Interviewer: The target is a signal transduction histidine kinase dimerisation/phosphoacceptor domain-containing protein from unclassified Acidobacteriota, possibly just one domain of it.

Target sequence: MTGNDKSRHDFKNQLGIIRGFSEILLAEAAAGDPRRDALEEIHKAASAALDLLDRVFPVDAGAPKSPQGA

Starting nanobody, numbered sequentially along the chain: QVQLQESGGGLVQAGGSLRVSCAASGRTSDIVLRAWFRQAPGKEREFLAAMSTGGRTLYGDSVRGRFTISRDYAKNSVDLQLDGLRPEDTAVYYCAAVFLRRRGSPYVFEYYWGQGTQVTVSS

Co-folded model of the target and the binder:
């Protein structure tokens, strides 16, 4: 993995962790939970950052992808 | 492709302990989170615990203080120590691996589930 590829992978991983925990917390939150709005904003921001990451650090054409769905 | 294999379930008396393990094999480098859930008959699947690749943890409210998630790097497993078990903890325990999958432009999460391991707690 080149230096740029490693940085992209690490950054993607951290954003994925942020979005992943926000998704778990949203799935647990009952209707009316006062934290829901903040969690939704965290999830939206992490999702937007992942989209930006693809534009700033595009994946190399020949690089392996994430595992395919079962 | 990733494969998940749960183990360690069984029958235990109330107040007892079990350790359930989830070994991952295949393409595991893109896993973002490893998690444990459970499902009792007639109930919705319940979140128990998750661990990020960096070792950060999150616990569901119902099990905080009783269950402990940990990992074994050599086996590439994520384990859940179940302490202070009660009859209401009887369920099938599922592990999951959460991936970030690129679908064209947006990333989406994809969950891969194990087949489950039965934990039965007798009074």
């Amino acid at each position: 993995m080149t230096g740029n590829d490693k940085s992209r992978h690490d950054f993607k991983n951290q954003l994925g962790i942020i979005r992943g925990f926000s998704e778990i917390l949203l799935a647990e939150a009952a209707a009316g939970d006062p934290r829901r709005d903040a969690l939704e904003e965290i999830h939206k921001a992490a999702s937007a950052a992942l989209d930006l990451l693809d534009r700033v650090f595009p994946v190399d054409a020949g690089a392996p992808k994430s595992p395919q769905g079962a | 492709q990733v494969q998940l294999q749960e183990s360690g379930g069984g029958l235990v008396q109330a107040g007892g302990s079990l350790r359930v393990s989830c070994a991952a094999s295949g393409r595991t480098s893109d896993i973002v989170l490893r998690a444990w859930f459970r499902q009792a008959p007639g109930k919705e699947r319940e979140f128990l615990a998750a661990m990020s690749t960096g070792g950060r943890t999150l616990y569901g409210d119902s099990v905080r203080g009783r269950f402990t998630i940990s990992r074994d790097y050599a086996k590439n497993s994520v384990d859940l120590q179940l302490d202070g078990l009660r009859p209401e903890d009887t369920a099938v325990y599922y592990c999951a691996a959460v991936f970030l999958r690129r679908r064209g432009s947006p990333y989406v999460f994809e969950y891969y589930w194990g087949q489950g391991t039965q934990v039965t707690v007798s009074s």

Designer: Every structure and effect here is a computed prediction, and none rests on measurement.

Interviewer: Would L100S, P106N and F109W together tighten or loosen the predicted grip on the target?

Designer: Loosen it. All three are in the binder's CDR3. In the baseline, Leu100 rests against target Leu50, Pro106 grazes Asp51, and Phe109 covers Arg19, Gly20 and Glu23. The variant has no reliable placement, so its contacts are unknown, and this round cannot separate the three substitutions.

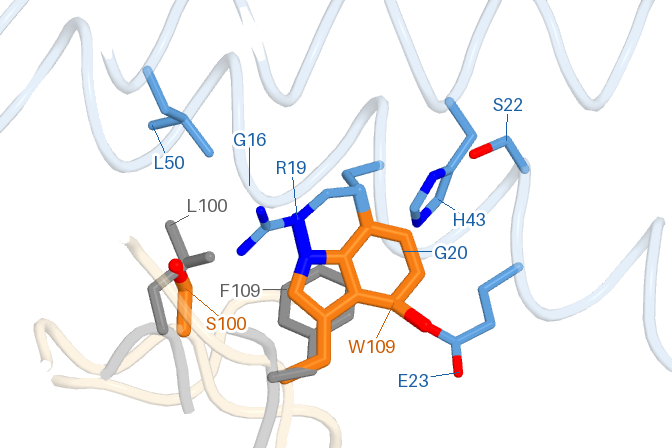
F109W and L100S near target Arg19, Gly20, Glu23 and Leu50, with old side chains gray, new ones orange and target residues blue. Here and below, any dashes link polar atoms that lie close in one sampled model; the text counts only contacts that most of the models share.

Interviewer: Assume F99G, F109W and Y111R are introduced. Is binding predicted to drop?

Designer: Yes, it's predicted to drop, again without a dependable pose. In CDR3, Phe99 has no lasting contact with the target, and Tyr111 only brushes its Glu23 and Ile24. Tryptophan at 109 may be too bulky, but losing the other two aromatics could just as well unsettle the loop.

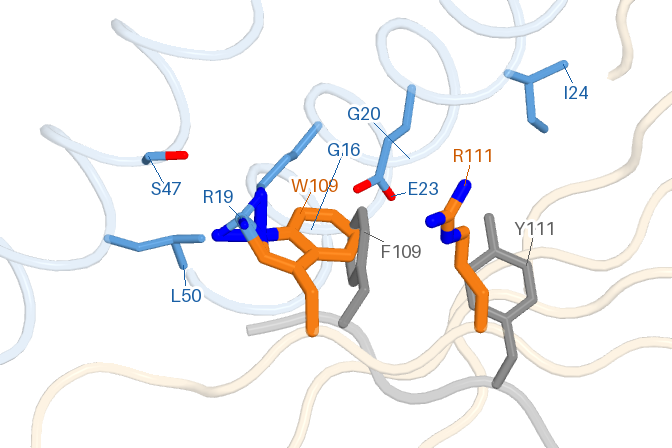
F109W and Y111R with target Arg19, Gly20, Glu23 and Ile24.

Interviewer: Is complex formation favoured or disfavoured by G54E?

Designer: Neither; predicted formation is about the same. The binder's Gly54, in CDR2, makes no regular contact, while glutamate reaches target Gln14 with a hydrogen bond. That bond may do little more than replace bonds to water. The baseline keeps glycine.

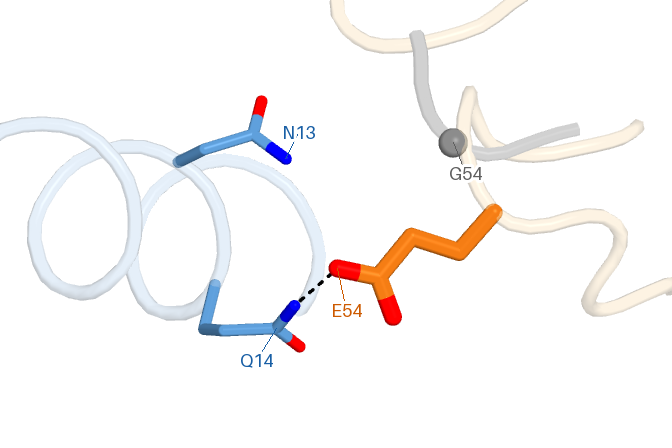
G54E with target Asn13 and Gln14.

Interviewer: What would Y107N do to the grip?

Designer: Loosen it, in the prediction. Tyr107 in CDR3 lies against target Lys12, Leu50 and Asp54, hydrogen-bonds to Asp54, and has a backbone hydrogen bond with Arg19. With asparagine, no trustworthy pose emerges. It can form hydrogen bonds too, but probably lacks the reach and flat surface of the ring.

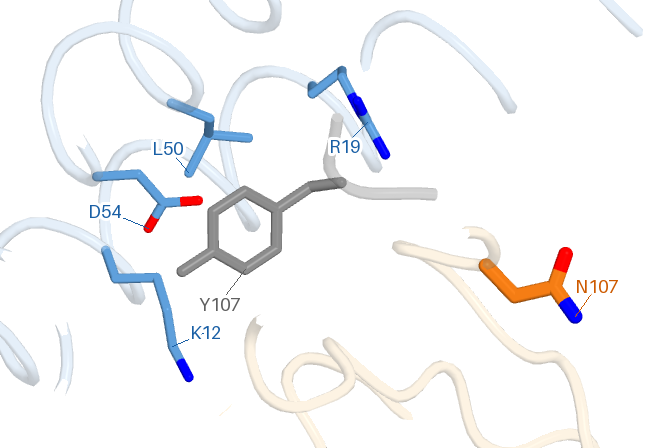
Y107N laid onto the baseline's pose, with target Lys12, Arg19, Leu50 and Asp54.

Interviewer: Suppose L100S comes alone. Is binding predicted to fall?

Designer: Yes, and the placement becomes uncertain. Leucine gives target Leu50 a hydrophobic partner, which small, polar serine presumably cannot. This substitution is harmful by itself, so the first round's loss tells us little about its two companions.

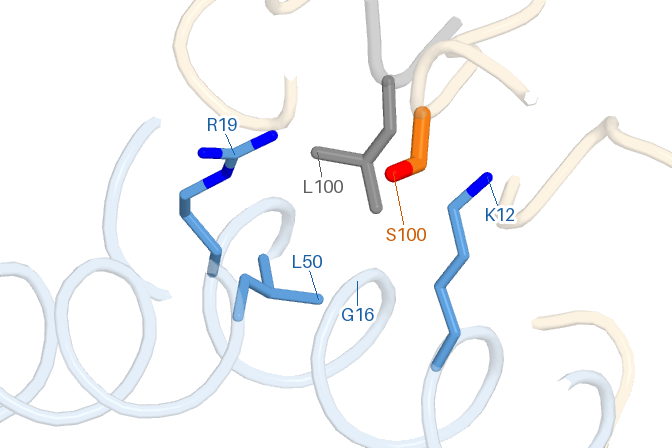
L100S with target Lys12, Gly16, Arg19 and Leu50.

Interviewer: Is the complex favoured or disfavoured by A50L?

Designer: Disfavoured, as modelled. The binder's Ala50, in CDR2, just reaches target Phe21 and Ile24. Leucine suits those neighbours chemically, yet the variant settles into no convincing pose. There may be room for little more than a methyl group.

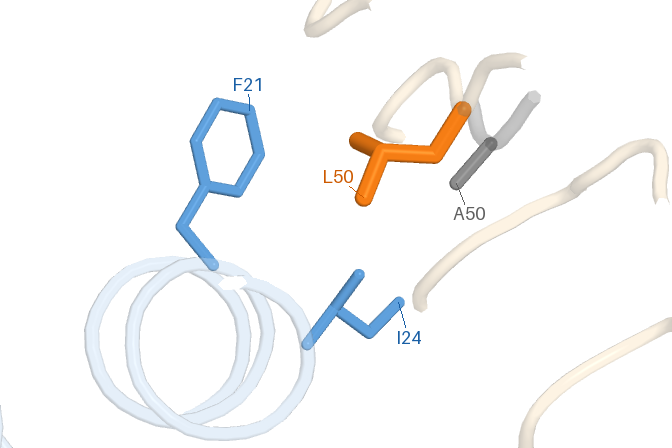
A50L with target Phe21 and Ile24.

Interviewer: Would F109I tighten or loosen the grip?

Designer: Tighten it, by a large predicted margin. Isoleucine meets the same target residues as phenylalanine: Arg19, Gly20 and Glu23. The contacts therefore don't explain the gain. Glycine leaves a shallow hollow on a helix, and a compact branched side chain may fit it better than a ring. F109I enters the baseline.

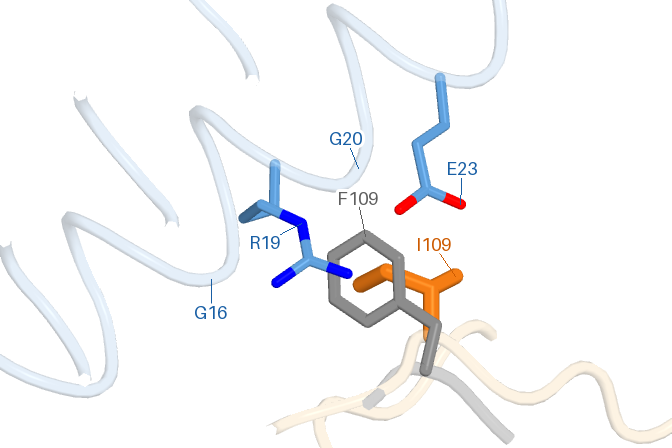
F109I with target Gly16, Arg19, Gly20 and Glu23.

Interviewer: Assume S52D is added. Is binding predicted to drop?

Designer: No, it's predicted to rise. Serine and aspartate at this CDR2 position both sit against target Ile17 and Phe21. A charge is an odd fit beside hydrophobic residues, and no new partner accounts for the gain. Aspartate might steady its own loop. S52D is carried forward.

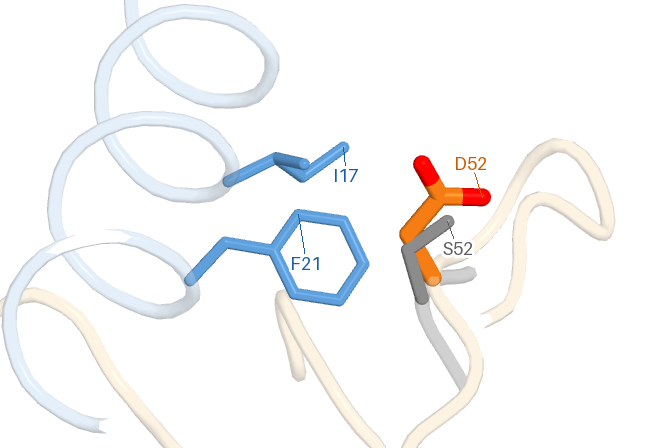
S52D with target Ile17 and Phe21.

Interviewer: Is complex formation favoured or disfavoured by V32P?

Designer: Strongly disfavoured, by prediction. Val32 in CDR1 nestles against target Gly16 and Ile17, whereas the proline variant cannot be placed with confidence. Proline restricts the backbone and removes its amide hydrogen, so it may distort the loop as well as losing valine's fit.

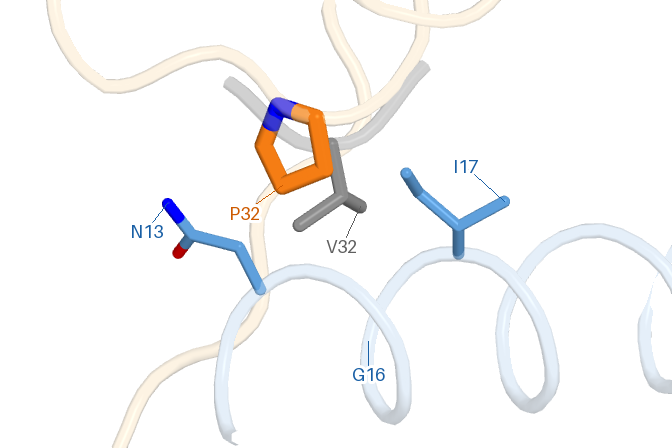
V32P with target Asn13, Gly16 and Ile17.

Interviewer: Would Y107K make the grip tighter or looser?

Designer: Much looser, the prediction says. Lysine could in principle pair with target Asp54, but no reliable pose replaces tyrosine's network of contacts. A flexible chain probably covers Leu50 poorly, and its charge would sit near the target's Lys12 and Arg19.

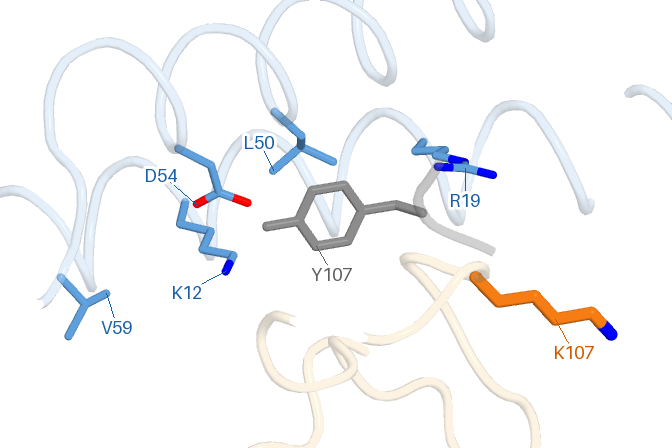
Y107K with target Lys12, Arg19, Leu50 and Asp54.

Interviewer: With Y111V introduced, is binding predicted to drop?

Designer: Yes, steeply, and the pose becomes uncertain. Tyr111 only skims target Ile24, so direct contact doesn't explain a loss this large. The ring may support the shape of CDR3 from within the binder.

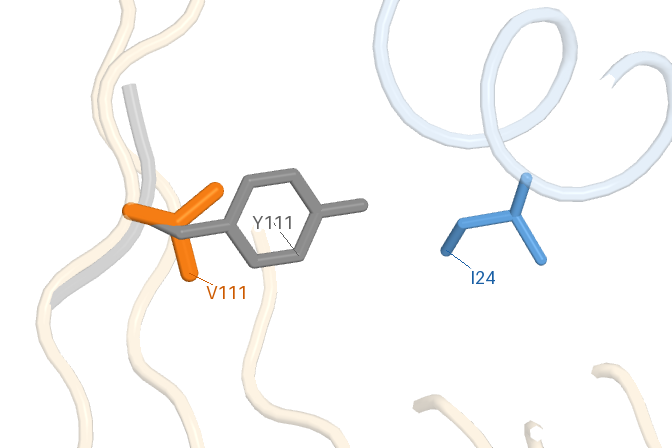
Y111V with target Ile24.

Interviewer: Do V32A, D52S and I109F together favour or disfavour the complex?

Designer: They heavily disfavour it in the prediction, and the binder sits differently. Position 32 leaves target Gly16 and Ile17 for Leu25. Position 52 leaves Ile17 and Phe21 to hydrogen-bond with Glu28. Position 109 moves to Ile18, Phe21, Leu25 and Ile42. Two substitutions undo earlier gains, making this the starting design plus V32A, which suggests that valine helps hold the original pose.

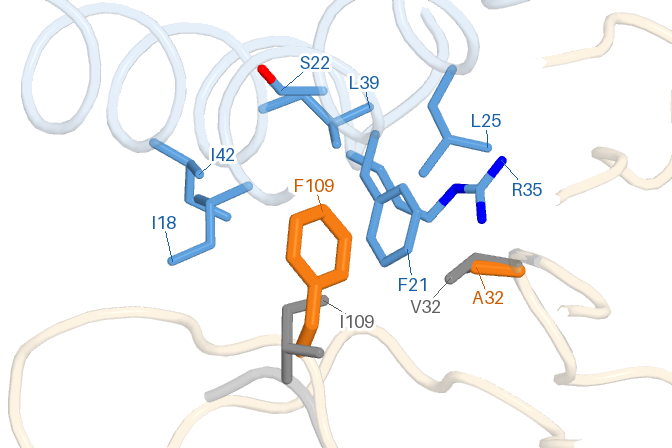
I109F and V32A, with the old binder laid onto the new pose, near target Ile18, Phe21, Leu25 and Ile42.

Interviewer: Would Y107H tighten or loosen the grip?

Designer: Neither, likely; the prediction is about level. Histidine keeps the contact with target Leu50, the hydrogen bond to Asp54 and the backbone bond with Arg19, and it also hydrogen-bonds to Lys12. Set beside asparagine and lysine, this suggests the site needs a flat ring with a polar group. Tyrosine stays in the baseline.

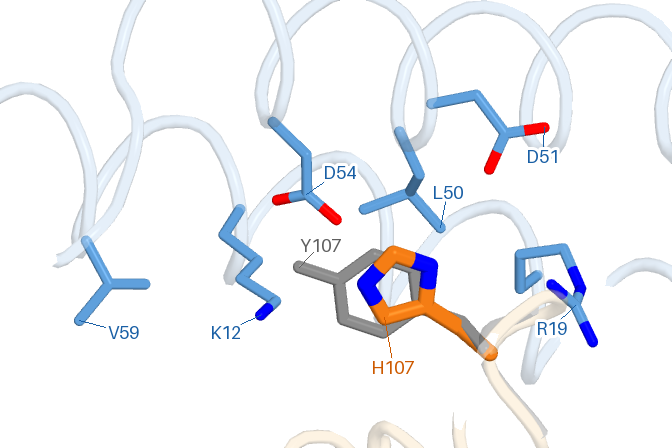
Y107H with target Lys12, Arg19, Leu50 and Asp54.

Interviewer: Assume D52E is introduced. Is binding predicted to weaken?

Designer: Yes, it is. Glutamate still lies against target Ile17 and Phe21, and the binder's Leu33 even gains contact with Ile24. The contacts don't account for the loss. Since the charge is unchanged, the extra length may put the carboxylate in a less suitable spot.

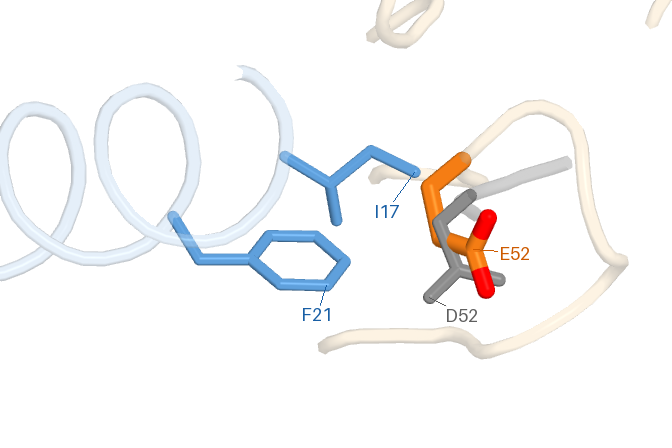
D52E with target Ile17 and Phe21.

Interviewer: Is complex formation favoured or disfavoured by G55D, R102K and P106T?

Designer: Favoured, as computed. In the baseline, Arg102 in CDR3 forms a salt bridge with target Asp54, and lysine preserves it. Position 55 in CDR2 and position 106 in CDR3 make no persistent contact before or after. Elsewhere, Leu100 gains a backbone hydrogen bond with target Lys12, perhaps through a small shift of the loop. No single substitution can take the credit, and all three join the baseline.

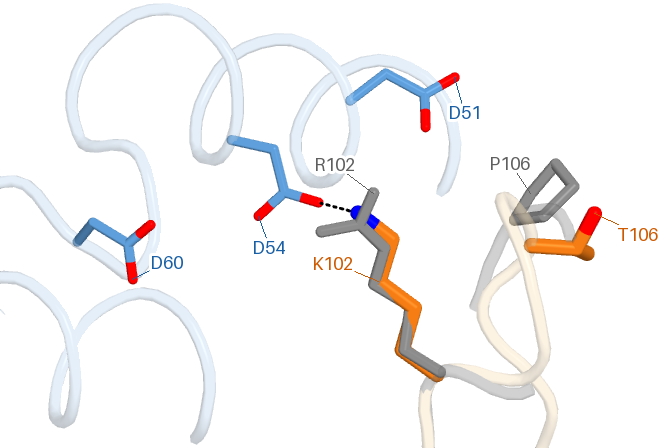
R102K and P106T with target Asp51, Asp54 and Asp60.

Interviewer: Would T53R, K102P and I109L tighten or loosen the grip?

Designer: Loosen it, according to the prediction. Thr53 in CDR2 hydrogen-bonds to target Asn13, while arginine only brushes Asn13 and Ile17. Proline at 102 gives up the salt bridge to Asp54, and Leu100 loses its backbone bond with Lys12. Leucine at 109 keeps isoleucine's partners. The lost polar links are a plausible cause, though none is tested alone.

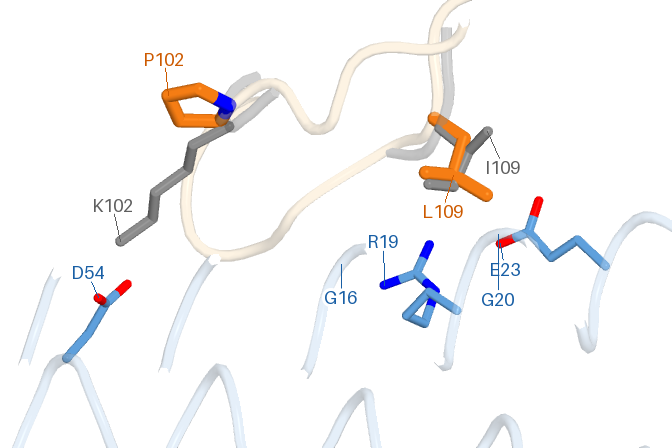
I109L and K102P with target Arg19, Gly20, Glu23 and Asp54.

Interviewer: Suppose S29G is introduced. Is binding predicted to drop?

Designer: No, it's predicted to stay about level. Ser29 in CDR1 grazes target His9, and glycine grazes His9 and Asn13. This position seems peripheral, and the baseline keeps serine.

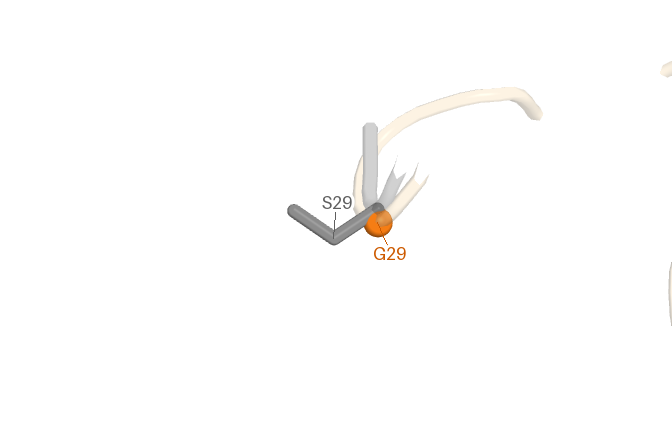
S29G, with no target residue close enough to be drawn.

Interviewer: Which design comes out best overall?

Designer: The one carrying S52D, G55D, R102K, P106T and F109I. It has a confidently modelled interface and is predicted to bind far better than the start.

Its sequence: QVQLQESGGGLVQAGGSLRVSCAASGRTSDIVLRAWFRQAPGKEREFLAAMDTGDRTLYGDSVRGRFTISRDYAKNSVDLQLDGLRPEDTAVYYCAAVFLRKRGSTYVIEYYWGQGTQVTVSS

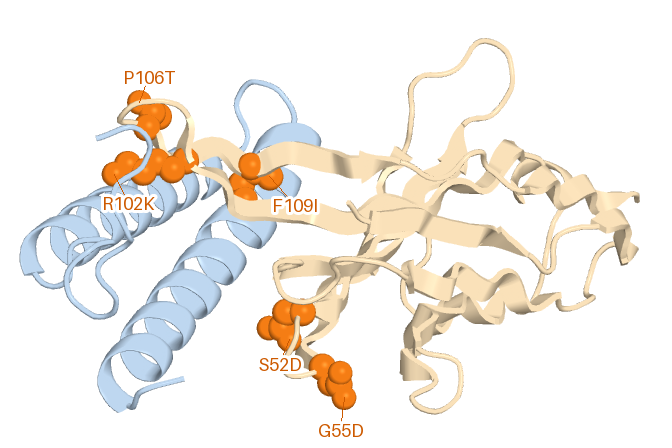
The whole final complex, with the target pale blue, the binder pale orange and side chains that differ from the start as orange spheres.

Interviewer: What does this target want from a binder?

Designer: The predictions favour close-fitting hydrophobic side chains along the target helix around Gly16 and Gly20. The binder's Val32 covers Gly16 and Ile17, Leu33 covers Gly20 and Phe21, and Ile109 fits beside Arg19, Gly20 and Glu23, where it does much better than phenylalanine. Leu58 and framework Phe47 extend the cover toward Ile24 and Leu25, though neither is varied here.

Around target Lys12, Leu50 and Asp54, they favour leucine at binder position 100 and a polar ring, tyrosine or histidine, at 107. The best design also has a positive charge at 102 facing Asp54, with hydrogen bonds from Thr53 to target Asn13 and from Arg56 to target Gln14. At 52, aspartate is preferred to serine or glutamate.

They argue against leucine in place of the binder's Ala50, proline or probably alanine at 32, serine at 100, and asparagine or lysine at 107. They also favour keeping Tyr111, slight as its contact is. An added hydrogen bond or contact need not improve predicted binding, while a change in side-chain shape against the same partners can improve it greatly.